Changes to a minibinder against an actinomycete Lsr2 family protein

Target, an Lsr2 family protein from Actinomycetes: MAKQTTVTITDDLDGSNNAKEVSFSLDGRTWVIDLSPKNRAALEKALKPYIVKATEQGTSQGRAKTARSASRRKPRTDHGAVREWARKNGHPVSDRGRISAEVLKAYDAAQ

Starting binder: SHFTPSERRELAAARRRAQRMSTEQLLDLAFRLIIRAVRSVVRAEEYGPSPAGRRAERADLRYQARVMIIMEILRERRARAARANQ

Folding the sequences together gives this model.
Amino acid sequence: MAKQTTVTITDDLDGSNNAKEVSFSLDGRTWVIDLSPKNRAALEKALKPYIVKATEQGTSQGRAKTARSASRRKPRTDHGAVREWARKNGHPVSDRGRISAEVLKAYDAAQ
Amino acid sequence: SHFTPSERRELAAARRRAQRMSTEQLLDLAFRLIIRAVRSVVRAEEYGPSPAGRRAERADLRYQARVMIIMEILRERRARAARANQ
């Protein structure tokens, strides 16, 4: 006798099936909500450049990858200068790899 | 999109209320307004080019304007805090 478990994610706004987890950030705070394709499209339409874009999260891909697609246009600013500034101001930053959106935002705000 | 005088008065009142709210309260309000905007977009699509659809489009615009007001306030508060930490 085989036991099968089916996980169905429902939309948090209207209860419809076929939802996926979506996260988005405002001013450094992150919300997580389950949205159907229709409500995900509506969220994108409702969000403007002044609101951090929602990031779709898959069930199996892990959340560590979501930050890597957040920057579509790399700043023309030298990342070395950003890292140096961040170190002087006590922001966590590595010697290489991506500079977090929070650090970039703080750097831009200080200029 | 242009706001009517009544809508502009509503937005001005919303700005005054928002300026009295804590940062935590503003973020919670912004989330609720975004959800209302999402529902308005869906409703506008559902009703199409009809009076109900136009009302939903107007509501979406007002919710988005209120979110913009909140984000402006939060940006100003962060700028003030940054100067105070110099």

All structures and binding effects here were model predictions, and experiments might show something different.

1. The E24Q+E45R variant looked like a far worse binder than its parent, the starting design, and no reliable pose was predicted. Both changes removed acids from binder helix 2. E24 had formed a salt bridge with target R29, which neutral glutamine could not reproduce. E45 had grazed target K45, so arginine there probably set one positive charge against another.

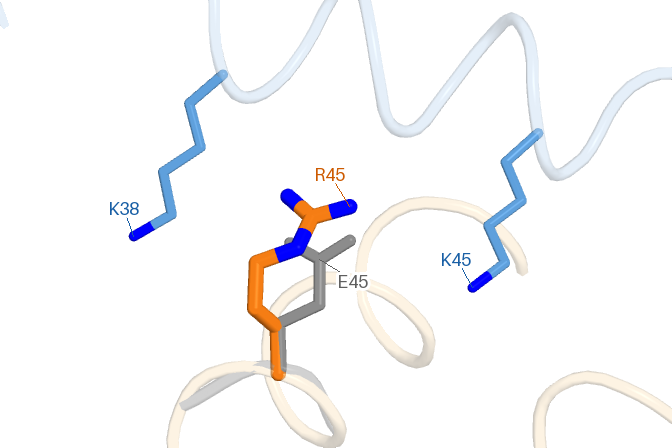
E45R on the parent's pose near target K38 and K45, with the old side chain gray, the new one orange and target residues blue. Dashes in these pictures mark polar contacts in a single prediction; the discussion ignores those that don't recur across predictions.

2. For Q64A+L74Y, predicted binding deteriorated sharply relative to the parent, and the placement became uncertain. In binder helix 3, Q64 had made a backbone hydrogen bond with target Y50, and L74 had rested against target D27. Alanine removed most of one side chain while tyrosine enlarged the other, so a gap, crowding or both could have been responsible.

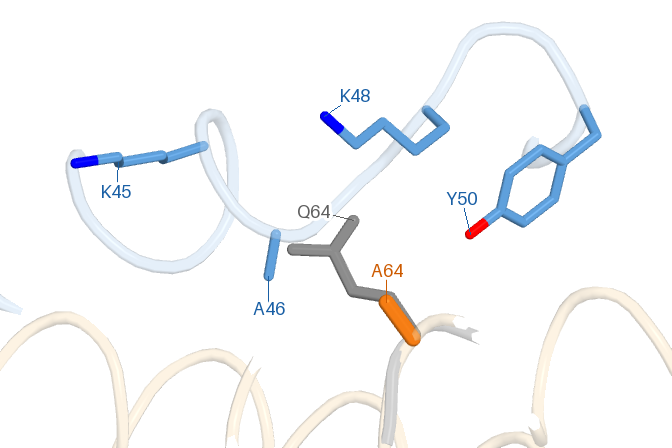
Q64A on the parent's pose, with target K45, A46, K48 and Y50.

3. With Q64H+R78E applied, binding was predicted to be greatly reduced, without a dependable pose. Histidine put a rigid ring in place of the flexible glutamine beside target Y50. Binder R78 had both packed against target D27 and formed a salt bridge with it, and glutamate probably turned that attraction into repulsion.

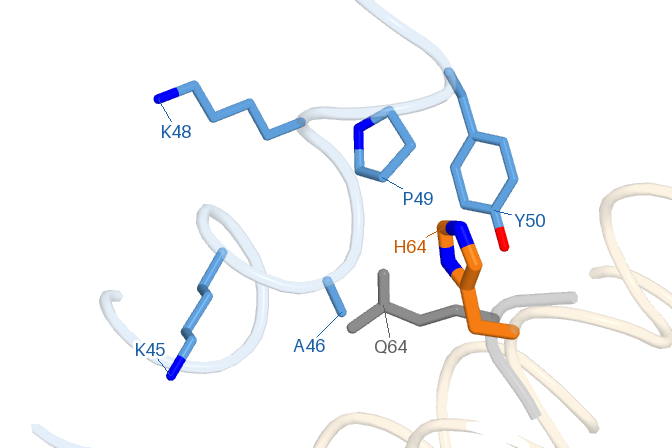
Q64H, with target K45, A46, K48, P49 and Y50.

4. The F31Y+Y63H variant was predicted to bind the target more tightly than the parent. Y31, in binder helix 2, lay against the strand residues F24 and W31 of the target, just as phenylalanine had. Position 63 in helix 3 made no lasting contact before or after, and binder V41 lost its packing on target K45. The contacts did not explain the gain. Both changes were carried forward.

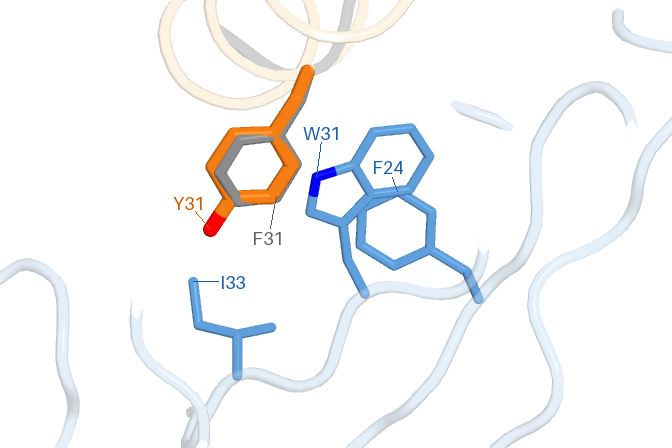
F31Y, with target F24, W31 and I33.

5. The Y31L+I34A+R75P variant looked like a much poorer binder than the parent, with no trustworthy predicted pose. Leucine removed the binder's ring from target F24 and W31, and alanine cut back I34, which had reached target F24, L26 and L47. Together they probably left this hydrophobic patch underfilled. R75 had no regular target contact, but proline could have disrupted helix 3.

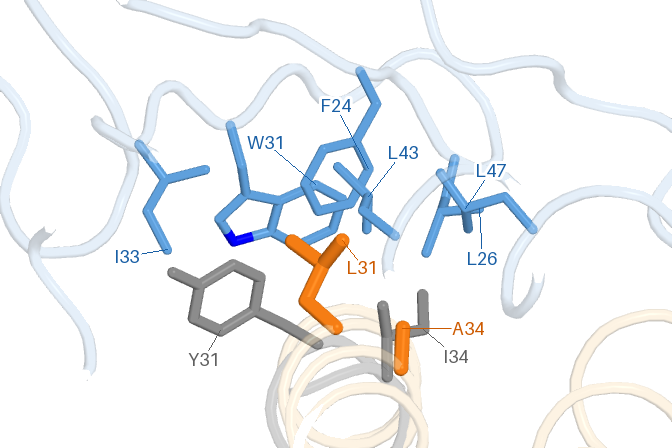
Y31L+I34A on the parent's pose, with target F24, L26, W31, I33, L43 and L47.

6. For Y31R+V38Q+R39L, predicted binding fell steeply from that of the parent, and no clear pose emerged. In helix 2, Y31 had covered target F24 and W31, V38 had fitted against target A42 and L43, and R39 had leaned on target L13. Long polar side chains at 31 and 38 plausibly suited these nonpolar surfaces poorly, though the effect of L39 could not be separated.

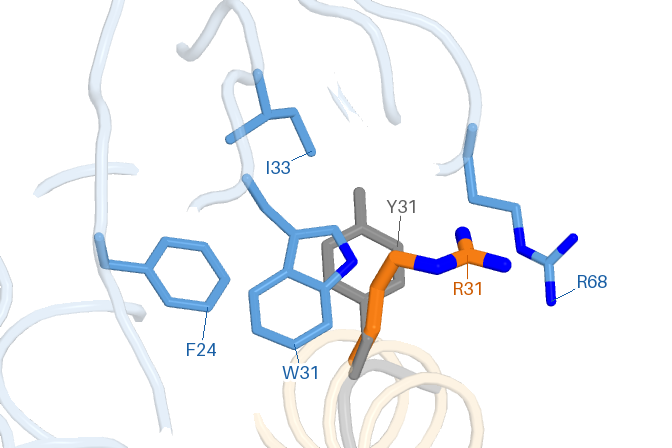
Y31R on the parent's pose, with target F24, W31, I33 and R68.

7. With R32W+Q64W applied, modelled binding was greatly reduced. Binder position 32 stayed out of steady contact. W64 replaced glutamine's bond with target Y50 by a hydrogen bond to the backbone of target A46, and packed against target A46, L47 and Y50. However, the pose shifted. Although binder V41 regained target K45, binder L27 lost target L26 and binder I34 lost target L47. The large ring may have made its own contacts at the expense of the hydrophobic fit along helix 2.

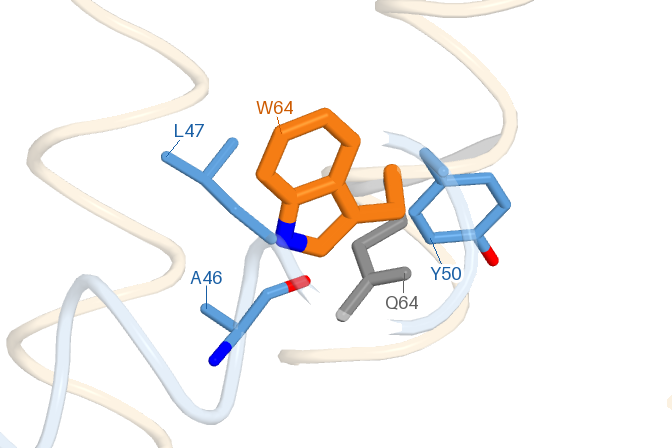
Q64W, with the parent laid onto the new pose beside target A46, L47 and Y50.

8. The complex with L27Y+I34V+R77Q was predicted to be tighter than the parent's. Binder L27 had packed on target L26, R29 and W31. Tyrosine kept R29 and W31 and added hydrogen bonds to the backbone and side chain of target D27. The smaller V34 held target F24 and L47 but not L26, and position 77 stayed clear of the target. Target R29 exchanged its salt bridge with binder D28 for one with E24, and binder V41 again met target K45. Tyrosine's combination of ring and hydroxyl was a plausible source of the gain, but was not tested alone. All three changes were kept.

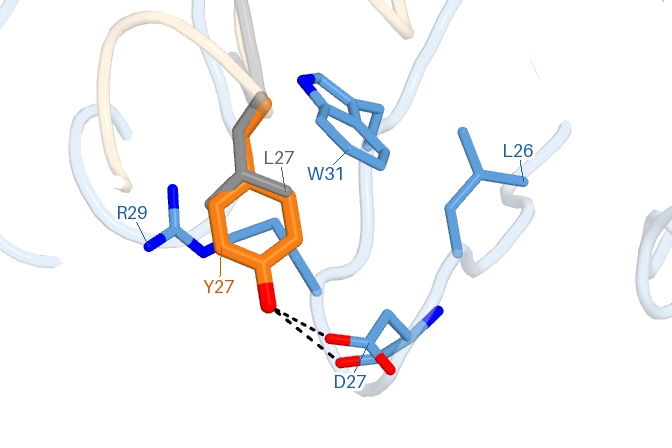
L27Y, with the parent laid onto the new pose beside target L26, D27, R29 and W31.

9. The Y27R+E46R variant looked like a worse binder than the parent in the prediction. Binder R27 still lay against target R29 and W31, but traded tyrosine's hydrogen bonds for a salt bridge with target D27. Reversing the charge at binder position 46 removed a salt bridge with target K38. The pose moved, and binder D28 paired with target R29 again. The new ion pairs apparently did not make up for what was lost.

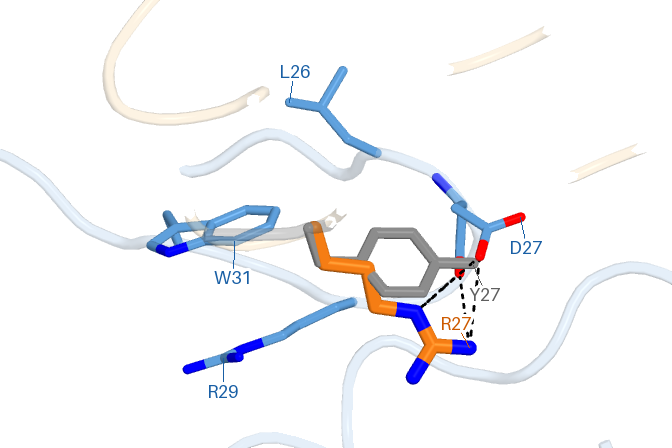
Y27R, with the parent laid onto the new pose beside target L26, D27, R29 and W31.

10. For Y27M+E45K+M68F, predicted binding deteriorated severely relative to the parent, leaving the pose unresolved. Methionine could not supply tyrosine's hydrogen bonds to target D27. Binder E45 had by now formed a salt bridge with target K45, which lysine would be expected to repel. In helix 3, phenylalanine stiffened a side chain that had packed on target Y50. Any of these could have contributed.

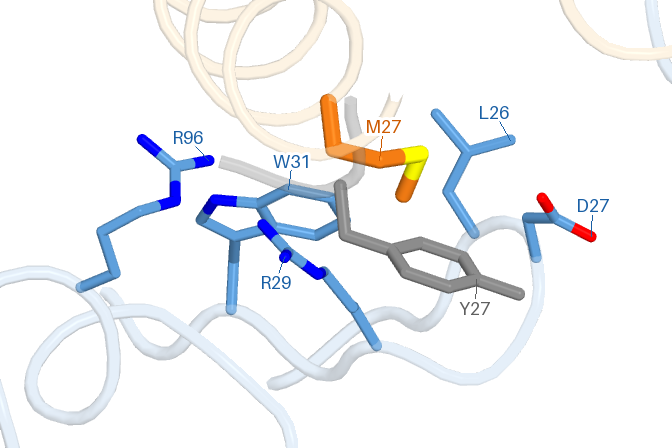
Y27M, with target L26, D27, R29, W31 and R96.

11. With A30I+V67I applied, binding was predicted to be roughly maintained. In helix 2, A30 had only brushed target L26, whereas isoleucine packed on target W31. In helix 3, position 67 moved its contact from target I51 to Y50. The extra hydrophobic bulk seemed to be accommodated without benefit, and the parent was retained.

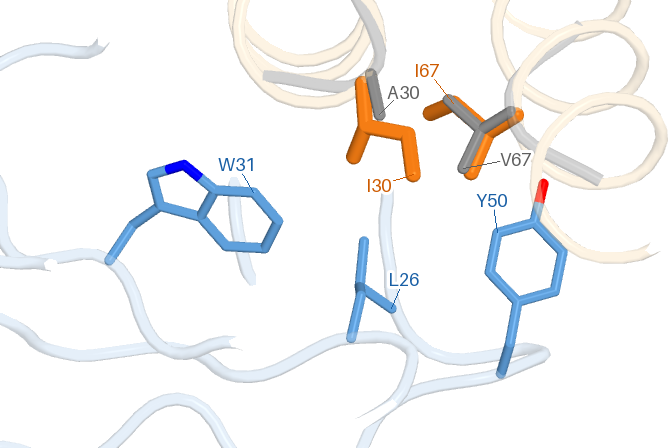
A30I+V67I, with the parent laid onto the new pose beside target L26, W31 and Y50.

12. The D28T+R78Q variant was predicted to bind less tightly than the parent. Binder position 28 had no persistent contact in either form. Q78 only skimmed target D27, where arginine had made a salt bridge. Binder R75 took over that pairing, but Y27 lost its hydrogen bond to the side chain of target D27 and L74 lost its packing there. This wider loosening around the target loop may have mattered more than the charge at 78.

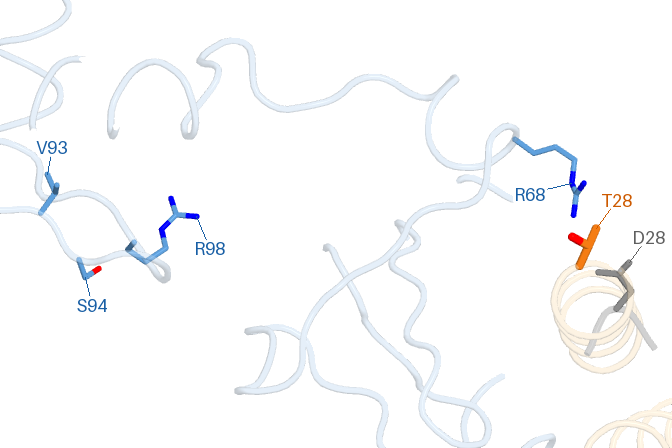
D28T, with target R68, V93, S94 and R98.

13. The E24P+Y31L+I35V variant looked far weaker than the parent in the model, which gave it no convincing pose. Proline removed the salt bridge to target R29 and may have strained the start of helix 2. Leucine again took the aromatic ring away from target F24 and W31, while valine shortened the side chain facing target L13. The loss could not be assigned to one change.

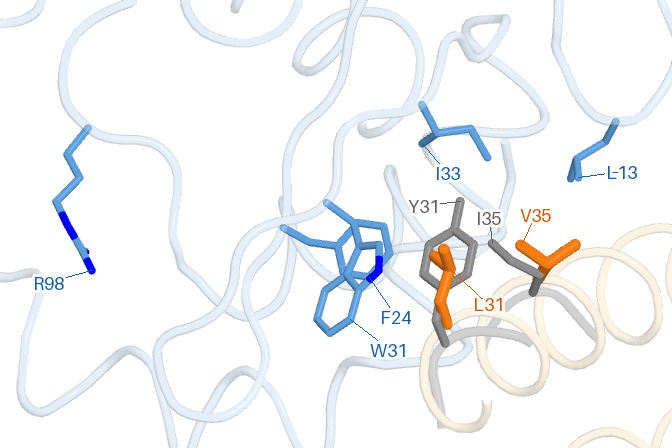
Y31L+I35V, with target L13, F24, W31, I33 and R98.

14. For E24L+E46L+V67R, predicted binding dropped far below that of the parent, and the binder could not be placed reliably. The leucines removed acids that had paired with target R29 and K38. Arginine put a long, charged side chain where binder V67 had packed on target I51. Both charge matching and hydrophobic fit probably suffered.

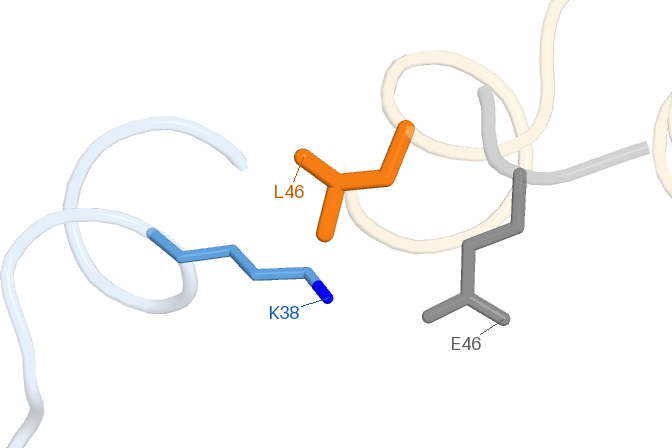
E46L on the parent's pose, with target K38.

15. With Y31E+E46D applied, predicted binding was reduced. The shorter D46 preserved the salt bridge to target K38, whereas binder E31 still touched target W31 but no longer F24. Binder V42 and Q64 lost their packing on target K38 and Y50, respectively, and M68 gained a backbone hydrogen bond with target Y50. Replacing a ring with an acid on the aromatic patch seemed the likelier cause.

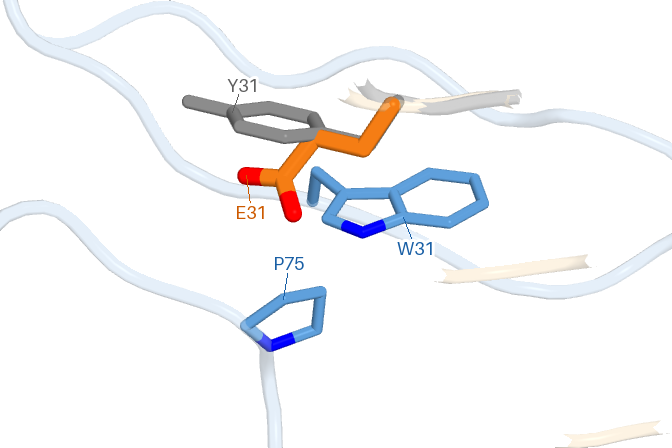
Y31E, with the parent laid onto the new pose beside target W31 and P75.

16. The complex with A37V+V41K was predicted to be much weaker than the parent's, and its geometry was uncertain. Both binder positions faced a target helix, with A37 just reaching target A46 and V41 sitting against target A42 and K45. Valine may have crowded the close approach at 37, and lysine brought extra length and a like charge toward target K45.

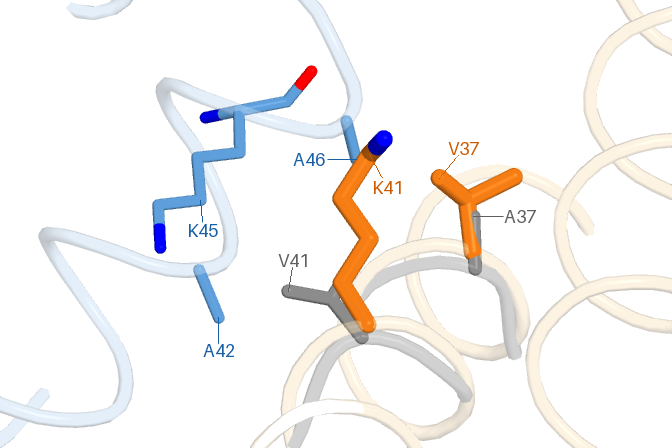
A37V+V41K on the parent's pose, with target A42, K45 and A46.

17. The S6A+D60L variant looked like a better binder than the parent in the prediction. Position 6 in helix 1 remained off the interface. L60 in helix 3 lightly touched target A46, where aspartate had made no steady contact. Binder Q64 shifted its packing from target Y50 to P49, Y27 lost its bond to the side chain of target D27, and E46 lost its salt bridge with target K38. These contacts hardly accounted for the gain, although alanine and leucine both favor helices and may have steadied the binder. Both changes were carried forward.

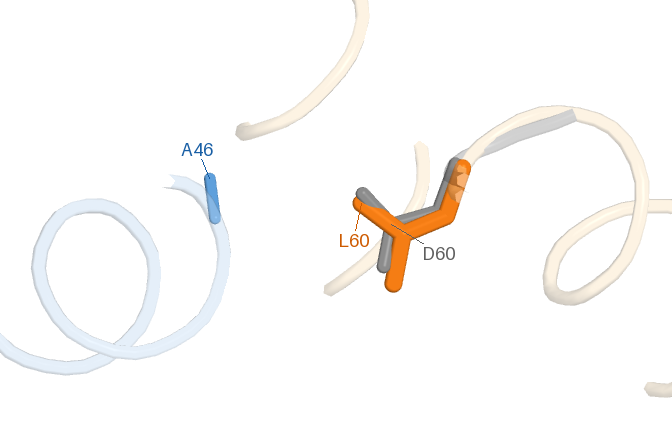
D60L, with the parent laid onto the new pose beside target A46.

18. For V38T+L74V+R78F, predicted binding remained about level with the parent's. Threonine, similar in shape to valine, kept the packing on target L13, A42 and L43. V74 withdrew from target D27, and F78 only grazed it, without a salt bridge. Binder R39 and M68 gained packing on target L13 and P49, respectively, Q64 bonded to the backbone of target K45, and V67 left target Y50. The gains may have offset the losses, and the salt bridge at 78 appeared dispensable here. The parent was retained.

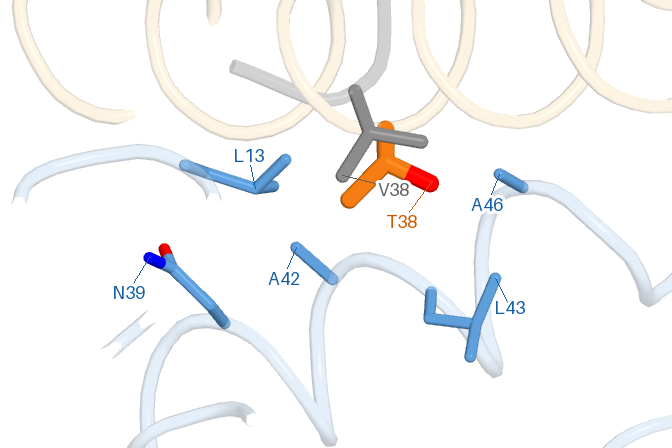
V38T, with target L13, N39, A42, L43 and A46.

19. With Y31F+I35V applied, modelled binding was essentially maintained. Binder F31 packed on target F24 and W31 and also reached I33, while V35 still met target L13. This suggested that the ring at 31 mattered more than its hydroxyl, and that I35V had not been the main problem in variant 13. Neither change was kept.

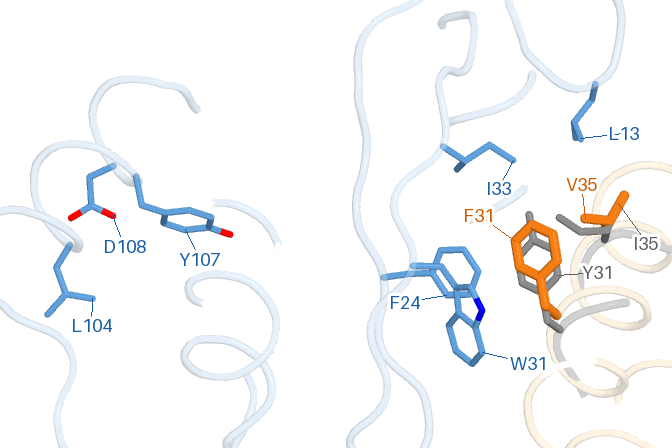
Y31F+I35V, with target L13, F24, W31, I33, L104, Y107 and D108.

The best design was variant 17, which carried S6A+L27Y+F31Y+I34V+D60L+Y63H+R77Q. It had a confidently modelled interface and was predicted to bind far better than the starting design.

Final binder: SHFTPAERRELAAARRRAQRMSTEQLYDLAYRLVIRAVRSVVRAEEYGPSPAGRRAERALLRHQARVMIIMEILREQRARAARANQ

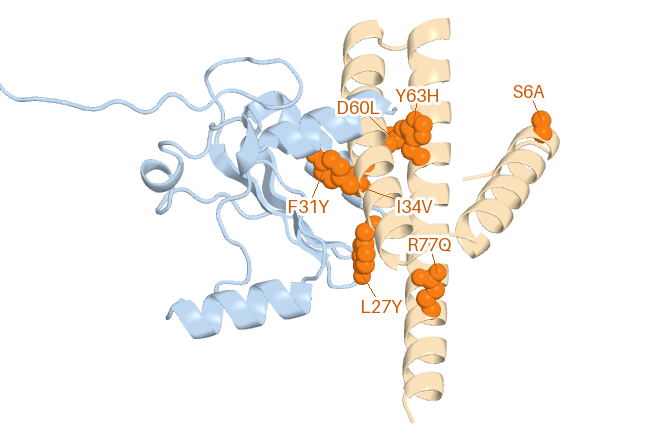
The whole final complex, with the target pale blue, the binder pale orange and the side chains that differ from the start as orange spheres.

The predictions favored a largely hydrophobic face on binder helix 2. This meant an aromatic ring at 31 for target F24 and W31, and compact branched residues at 34 for target F24 and L47, at 35 for target L13, and at 38 and 41 for the target helix around A42. Tyrosine suited position 27, where it packed on target R29 and W31 and bonded to the backbone of target D27. At the edges, binder E24 and E45 paired with target R29 and K45. On helix 3, the favored design had glutamine at 64 near target A46 and P49, and nonpolar residues at 67, 68 and 71 around target Y50. Binder L74 and R78 met target D27 but seemed more replaceable.

Because changes were always made together, the cautions remained inferences. The predictions disfavored variants that removed the acid at 24, put positive charge at 41, 45 or 46, or put an acid at 78. They also went against losing the ring at 31, replacing Q64, placing long polar side chains at 38 or 67, and introducing proline into the binding helices.